# Designing a minibinder for an Acinetobacter FluMu protein

The target is the Mu-like prophage FluMu N-terminal domain-containing protein from Acinetobacter, possibly just one domain of it.

Target sequence: MPKYIAKQSIGHFRPGEEIKGLEDKQIQALLVSGAIEEEAAPEKPKQDGSAQQLTELAAEVANLKANELLLIDAKEKAEAEVANLKAELVKLQDALNASKPKSAKDREQPQAQSEKASTESK

Starting binder: SKEKLKRIQKNAQKQLDALDNVDERLFKLLEKALDDDDDEEIIRKIEKLQQIVQKQKQKAKKILEEVIEVAEEEEEIEERRRRRRSS

Predicted complex (target, then binder):
């Protein structure tokens, strides 16, 4: 239950005294008029522990989201590096095949140069 | 290279472990909030954060899987290079 402090004399409550025993409607009317104010919770109120822990956990989740994005970026760069290595290996293989032109019979196979390798799926 | 991929894999596993820890702490906080009859807004925010954590855990598992696949692909490429060099 929040505590309310009188800002002016209200019945038997003097300025600076805690207001007790009033109905919620009376308290709200006094808050609107400025005759009382809600006292800031003192140190270590019970329910603040849950709200504070929630805030701390939400911040940690946000930090983990940022780390997730760094992991995705690192993964994508590694994928690109491996794709480049794969493409380089294909080029080297093609160059080696082309450097053996003395066998005319082997020429009928190089026309498979193209499209089967480019259809690997993800 | 292999060392880079191993580091990414280790970091993805650390991400998953951290998410598991947060998930457990959120569960305990939810139990405490329910026992203390806390504001429904706080309870709803805890449950929403649990859902976000579950999605991040699924993503971390997928990242780990994909990094393992990339590492296997790199090893196959290096094996082909070793065969060619040894001839």
């Amino acid at each position: 239950m929040p505590k309310y402090i009188a800002k002016q004399s209200i019945g038997h409550f003097r300025p600076g005294e805690e207001i007790k025993g009033l109905e919620d409607k009376q308290i709200q009317a006094l808050l609107v008029s400025g005759a009382i104010e809600e006292e800031a919770a003192p140190e270590k109120p019970k329910q603040d522990g849950s709200a504070q822990q929630l805030t701390e956990l939400a911040a940690e989740v946000a930090n983990l989201k940022a780390n997730e994005l760094l992991l995705i970026d690192a993964k994508e760069k590694a994928e690109a590096e491996v794709a480049n290595l794969k493409a380089e290996l294909v080029k080297l293989q093609d160059a080696l095949n082309a450097s053996k032109p003395k066998s005319a019979k082997d020429r009928e196979q190089p026309q498979a140069q193209s499209e089967k390798a480019s259809t690997e799926s993800k | 290279s292999k060392e880079k991929l191993k580091r990414i894999q280790k970091n993805a596993q650390k991400q998953l472990d951290a998410l598991d820890n947060v998930d457990e702490r959120l569960f305990k906080l939810l139990e405490k909030a329910l026992d203390d009859d806390d504001d429904e807004e706080i309870i709803r925010k805890i449950e929403k954060l649990q859902q976000i954590v579950q999605k991040q855990k699924q993503k971390a598992k997928k990242i780990l899987e994909e990094v393992i696949e990339v590492a296997e692909e790199e090893e196959e490429i290096e094996e082909r290079r070793r065969r060619r060099r040894s001839s």

All structures and binding outcomes here are computed, not measured.

## The target helix from L64 to L96

Round 1. Would you expect K4E+E73L+R84A to destabilise the complex formed by the starting binder, our first parent?

Result: No, predicted stability stays about the same, and the parent is kept. K4E and E73L give up salt bridges to target E81 and K86, though the leucine still rests on target V82. The short alanine at 84 keeps target L92 but no longer reaches L96. Either these contacts matter little, or gains such as binder V53 meeting target V61 offset them.

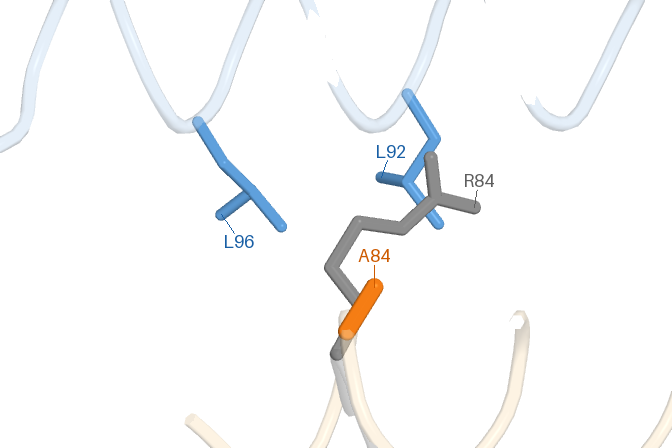
R84A near target L92 and L96, with the old binder laid onto the new pose, the old side chain gray, the new one orange and target residues blue. Throughout, dashed lines are the polar contacts of just the one model drawn; some don't hold up in repeat predictions, and the text doesn't count them.

Round 2. Does I8L+Q15H+A60G make the binder stick better?

Result: Yes, predicted binding improves, and this becomes the parent. In the binder's first helix, L8 touches target K75 as well as A74. Binder H15 loses the glutamine's hydrogen bond to the target L64 backbone but keeps the one to N67, and lies against L64, N67, E68 and L71. A ring that can both pack and hydrogen-bond plausibly suits this mixed surface. Binder position 60 makes no stable contact before or after, but no edit can be credited alone.

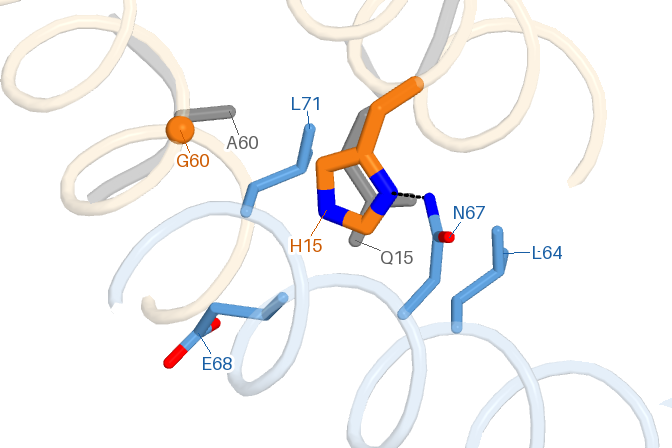
Q15H and A60G, shown with target L64, N67, E68 and L71.

Round 3. True or false: Q50E+Q56T+R81I would outperform the parent in binding.

Result: False, the two are predicted to tie, so the parent stays. Late in the binder's second helix, R81 only grazes target L85 and L89, whereas isoleucine settles against both, plus E88 and L92. Q56T, however, loses a hydrogen bond to the target V61 backbone, and binder position 50 remains out of contact. Gain and loss may cancel, or both may be small.

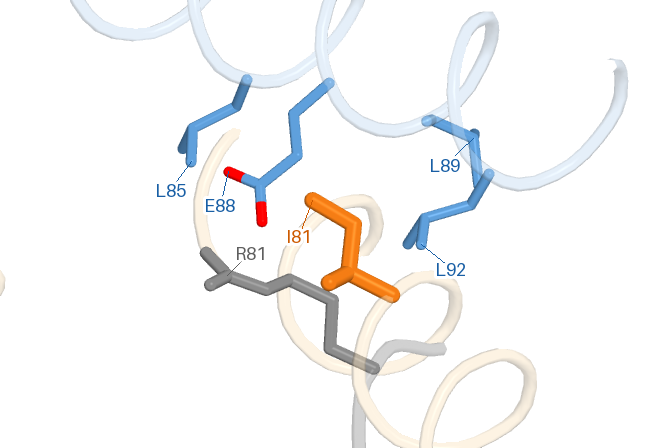
R81I among target L85, E88, L89 and L92, with the old binder laid onto the new pose.

Round 4. In the model, does D39N+E66T+E73A tighten or loosen the complex?

Result: It loosens the modelled complex, and the edits are dropped. E66T and E73A remove salt bridges to target K75 and K86, while D39N, in the binder's loop, loses contact with target K46. The K86 bridge also disappears in round 1 with no net cost, so suspicion falls more on the other losses, including alanine's poorer reach toward target V82.

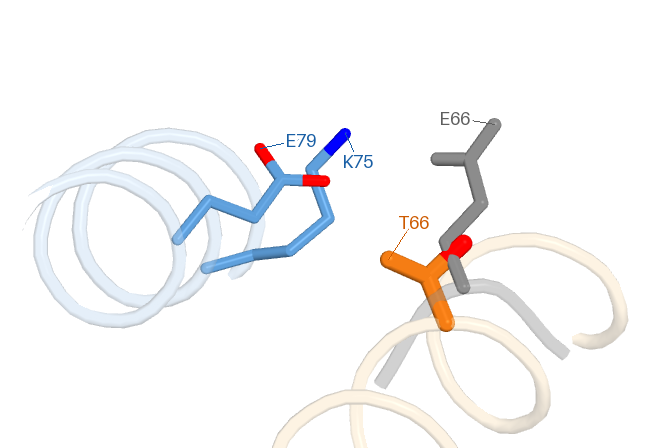
E66T beside target K75 and E79.

## The two ends of the interface

Round 5. What happens to binding if we go with A33V+R81I+R84L?

Result: It is predicted to improve, and this design is the new parent. Binder I81 lies against target E88, L89 and L92, and binder L84 reaches target L96 where the arginine met L89. Next door, binder R85 gains a salt bridge to target E88. At the opposite end, binder V33 just brushes target S50, which loses its hydrogen bond to binder D38. Matching the target's leucines with nonpolar side chains is a likely benefit, although round 3 shows that R81I does not guarantee a gain.

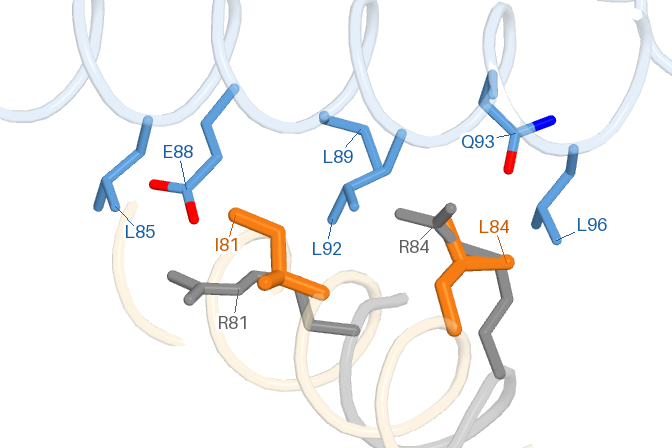
R84L and R81I, shown with target E88, L89, L92 and L96.

Round 6. Would you expect D37T+I42L+S87N to destabilise the complex?

Result: No, stability is predicted to hold level, and the parent stands. Binder L42 sits against target L54, which the isoleucine only skims. D37T loses a faint contact with target K44, and binder position 87 stays unengaged. The fuller packing brings no evident advantage.

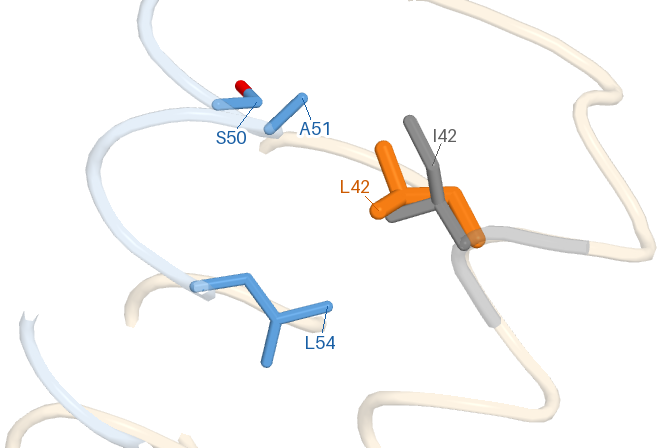
I42L near target S50, A51 and L54.

Round 7. What is your view: does D17N+I77V+S87N make the binder stick better?

Result: No, predicted binding stays roughly where it was, and the edits are set aside. Binder V77 keeps the isoleucine's contacts with target L85 and K86 and adds L89, so a smaller branched side chain seems adequate. The other edited positions have no lasting target contact.

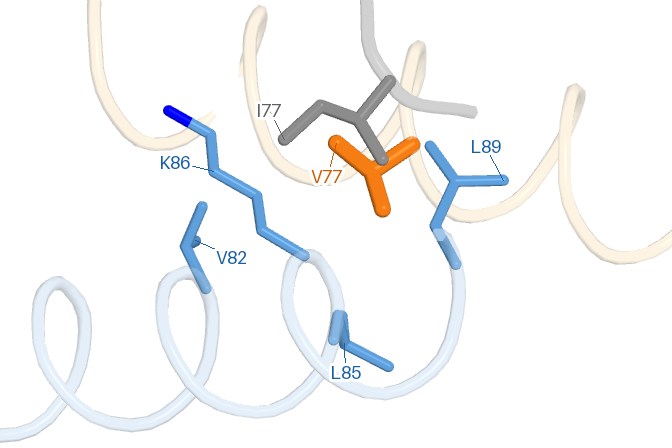
I77V with target V82, L85, K86 and L89.

## The nonpolar stripe from target L54 to A74

Round 8. True or false: L26F+I46H+V53K would bind better than the parent.

Result: False, it is predicted to do far worse and is discarded. In the parent, binder L26, I46 and V53 cover target L57, L54 and V61, respectively. The variant cannot be placed reliably, so its contacts are unknown. Putting a bulky ring, a polar ring and a charge against this greasy stripe probably spoils the fit.

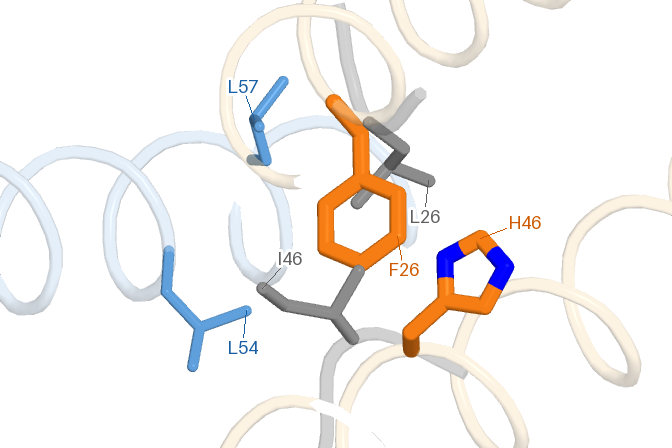
L26F and I46H near target L54 and L57, with the variant laid onto the parent's pose.

Round 9. Does L8D+A12Y+K59H tighten or loosen the modelled complex?

Result: It loosens the modelled complex greatly, so we keep the parent. Binder D8 hardly reaches target A74, whereas leucine covers A74 and K75. Binder Y12 presses on target L71, which alanine only grazes, and binder H59 hydrogen-bonds to target E68, where lysine simply packs. Elsewhere, binder I63 loses target I72. A short, charged side chain at 8 and crowding at 12 are both plausible causes.

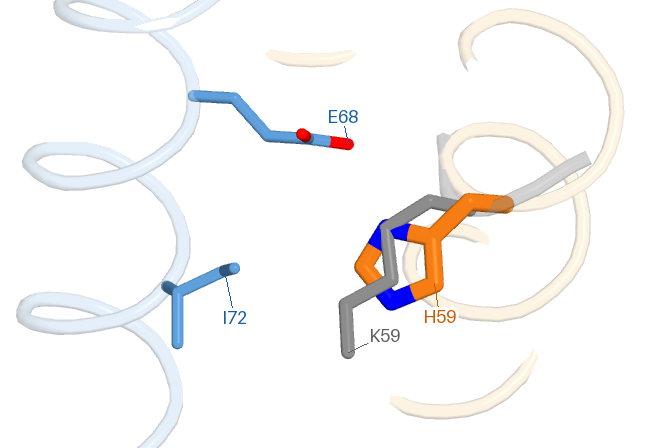
K59H beside target E68 and I72.

Round 10. What happens to binding with L19I+I42L+R85N?

Result: Very little in the prediction, and the parent remains. Binder I19 meets target L64 as the leucine does, and binder L42 gains packing against target S50 and L54. R85N gives up the salt bridge to target E88 and most of its contact with L92, a loss that appears small or compensated.

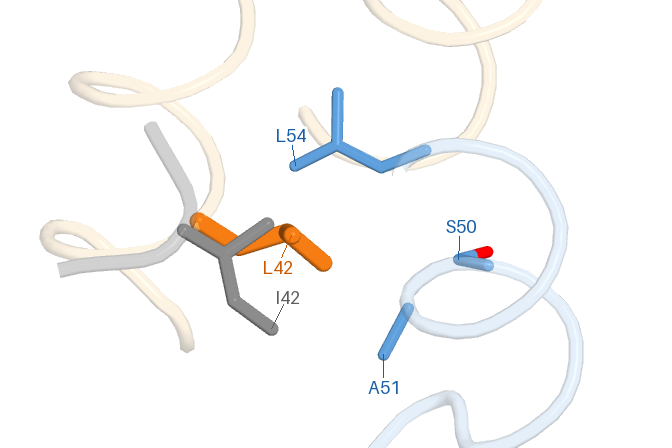
I42L alongside target S50, A51 and L54.

## The charged flanks of the target helix

Round 11. Would you expect D37S+Q56R+V67I to destabilise the complex?

Result: No, computed stability is about the same, so nothing is carried forward. Binder R56 trades the hydrogen bond to the target V61 backbone for a salt bridge with E68, perhaps an even exchange. Binder I67 leans on target K75 as the valine does, and D37S loses only a glancing contact with target K44.

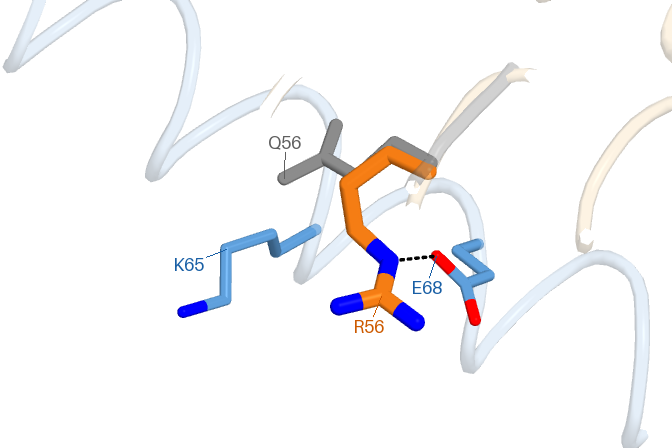
Q56R near target K65 and E68, with the old binder laid onto the new pose.

Round 12. Does N11Q+K45R+E74Y help the binder stick?

Result: No, predicted binding barely moves, and the parent is retained. E74Y removes a negative charge near target E81 and extends its packing from target V82 to L85. That looks favorable, and the contacts do not explain the lack of gain. The conservative edits at 11 and 45 preserve a light touch on target L71 and packing against L54, respectively.

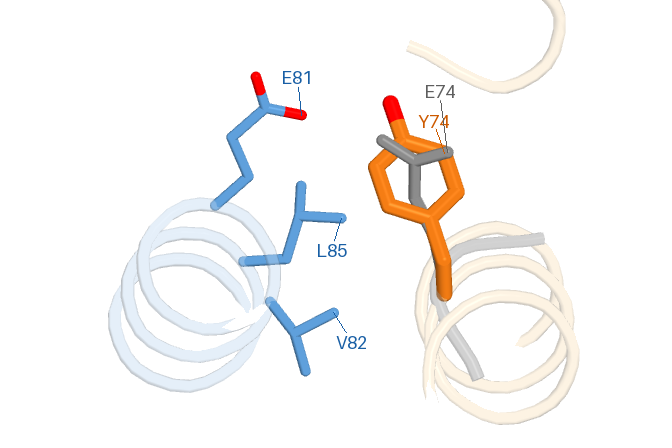
E74Y with target E81, V82 and L85.

Round 13. True or false: A18R+V67I+E74Y would outperform the parent.

Result: False, the prediction is a tie, which leaves the parent in place. Binder R18 stays against target L64 and forms a salt bridge with E60, but binder R25 loses its own bridge to that glutamate. One arginine seems simply to replace the other. Binder I67 and Y74 repeat their contacts from rounds 11 and 12.

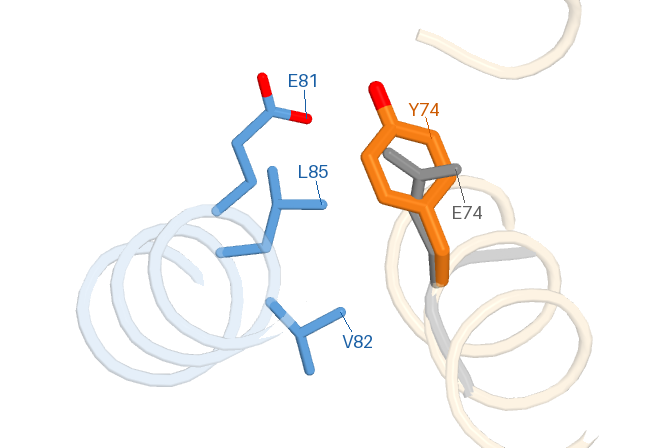
E74Y near target E81, V82 and L85, with the old binder laid onto the new pose.

## Along the target's leucines

Round 14. In the model, does V67M+E78L+I81L tighten or loosen the complex?

Result: Neither; modelled binding is essentially unchanged, and the parent stays. The longer binder M67 reaches target L71 as well as K75. Binder L78 loses the glutamate's contact with target L85, and binder L81 keeps target L89 but lets go of E88 and L92. Adding a nonpolar side chain does not ensure that it meets the target.

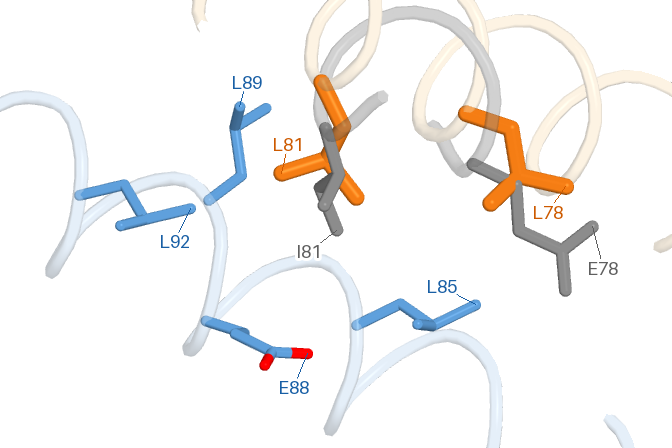
I81L and E78L, shown with target L85, E88, L89 and L92.

Round 15. What happens to binding if we take L26F+D37M+Q56N?

Result: Predicted binding weakens, and the edits are dropped. Binder F26 spreads from target L57 onto V61, while binder L49 loses both, suggesting that the ring displaces a neighbor. Binder N56 moves its backbone hydrogen bond from target V61 to L64, and D37M loses the brush with target K44. Other edits at 37 and 56 appear in ties, so L26F is the likeliest cause, though it is never tested alone.

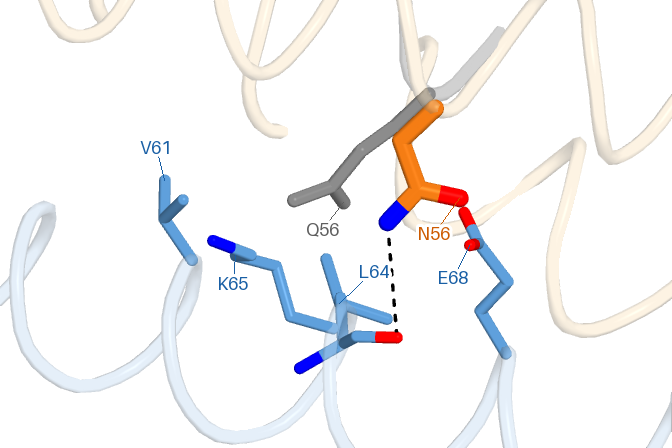
Q56N among target V61, L64, K65 and E68.

Round 16. Would you expect A12Y+V22D+I42P to destabilise the complex?

Result: Yes, it is predicted to be strongly destabilised, and the parent is kept. Binder Y12 spreads over target L64, N67, E68 and L71, but binder L8 loses target A74 and K75, and binder H15 loses target E68. V22D puts a negative charge beside target E60, where valine had packed. I42P loses a light contact with target L54 and may distort the binder's second helix, since proline cannot donate a backbone hydrogen bond. Any of these could contribute.

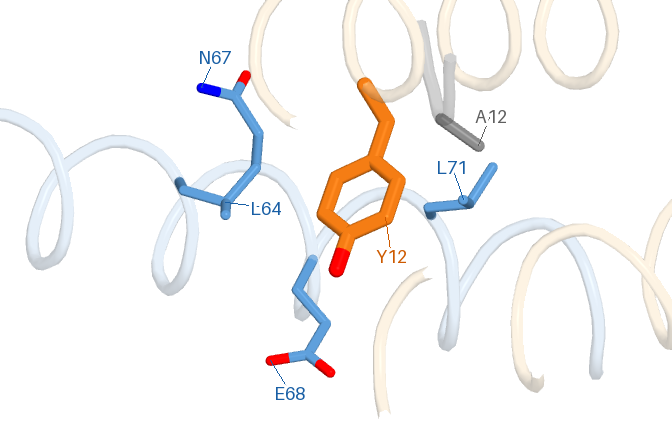
A12Y against target L64, N67, E68 and L71, with the old binder laid onto the new pose.

## The whole interface

The best design comes from round 5. It carries I8L+Q15H+A33V+A60G+R81I+R84L and is predicted to bind better than the start, with a confidently modelled interface.

Final binder: SKEKLKRLQKNAQKHLDALDNVDERLFKLLEKVLDDDDDEEIIRKIEKLQQIVQKQKQKGKKILEEVIEVAEEEEEIEERIRRLRSS

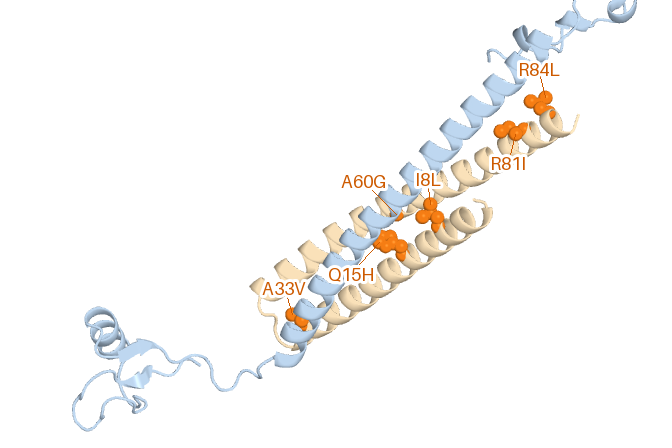
The final complex, with the target pale blue, the binder pale orange and side chains that differ from the start as orange spheres.

So what does this target want? The predictions favor nonpolar cover along its long helix. Binder L26, L29, I46, L49 and V53 supply aliphatic side chains for target L54, L57 and V61, and leucine or isoleucine at binder 19 meets target L64. In the middle, the favored combination has leucine at binder 8 and a packing, hydrogen-bonding histidine at 15. Toward the far end, it has isoleucine or valine at binder 77, isoleucine at 81 and leucine at 84, facing the target leucines from L85 to L96.

Polar contacts look more exchangeable, although the predictions lean toward keeping binder E66 opposite target K75. With the caution that every edit is tested in a group, they favor avoiding large aromatic rings at binder 12 and 26, aspartate at 8 and 22, polar or charged side chains at 46 and 53, and proline at 42.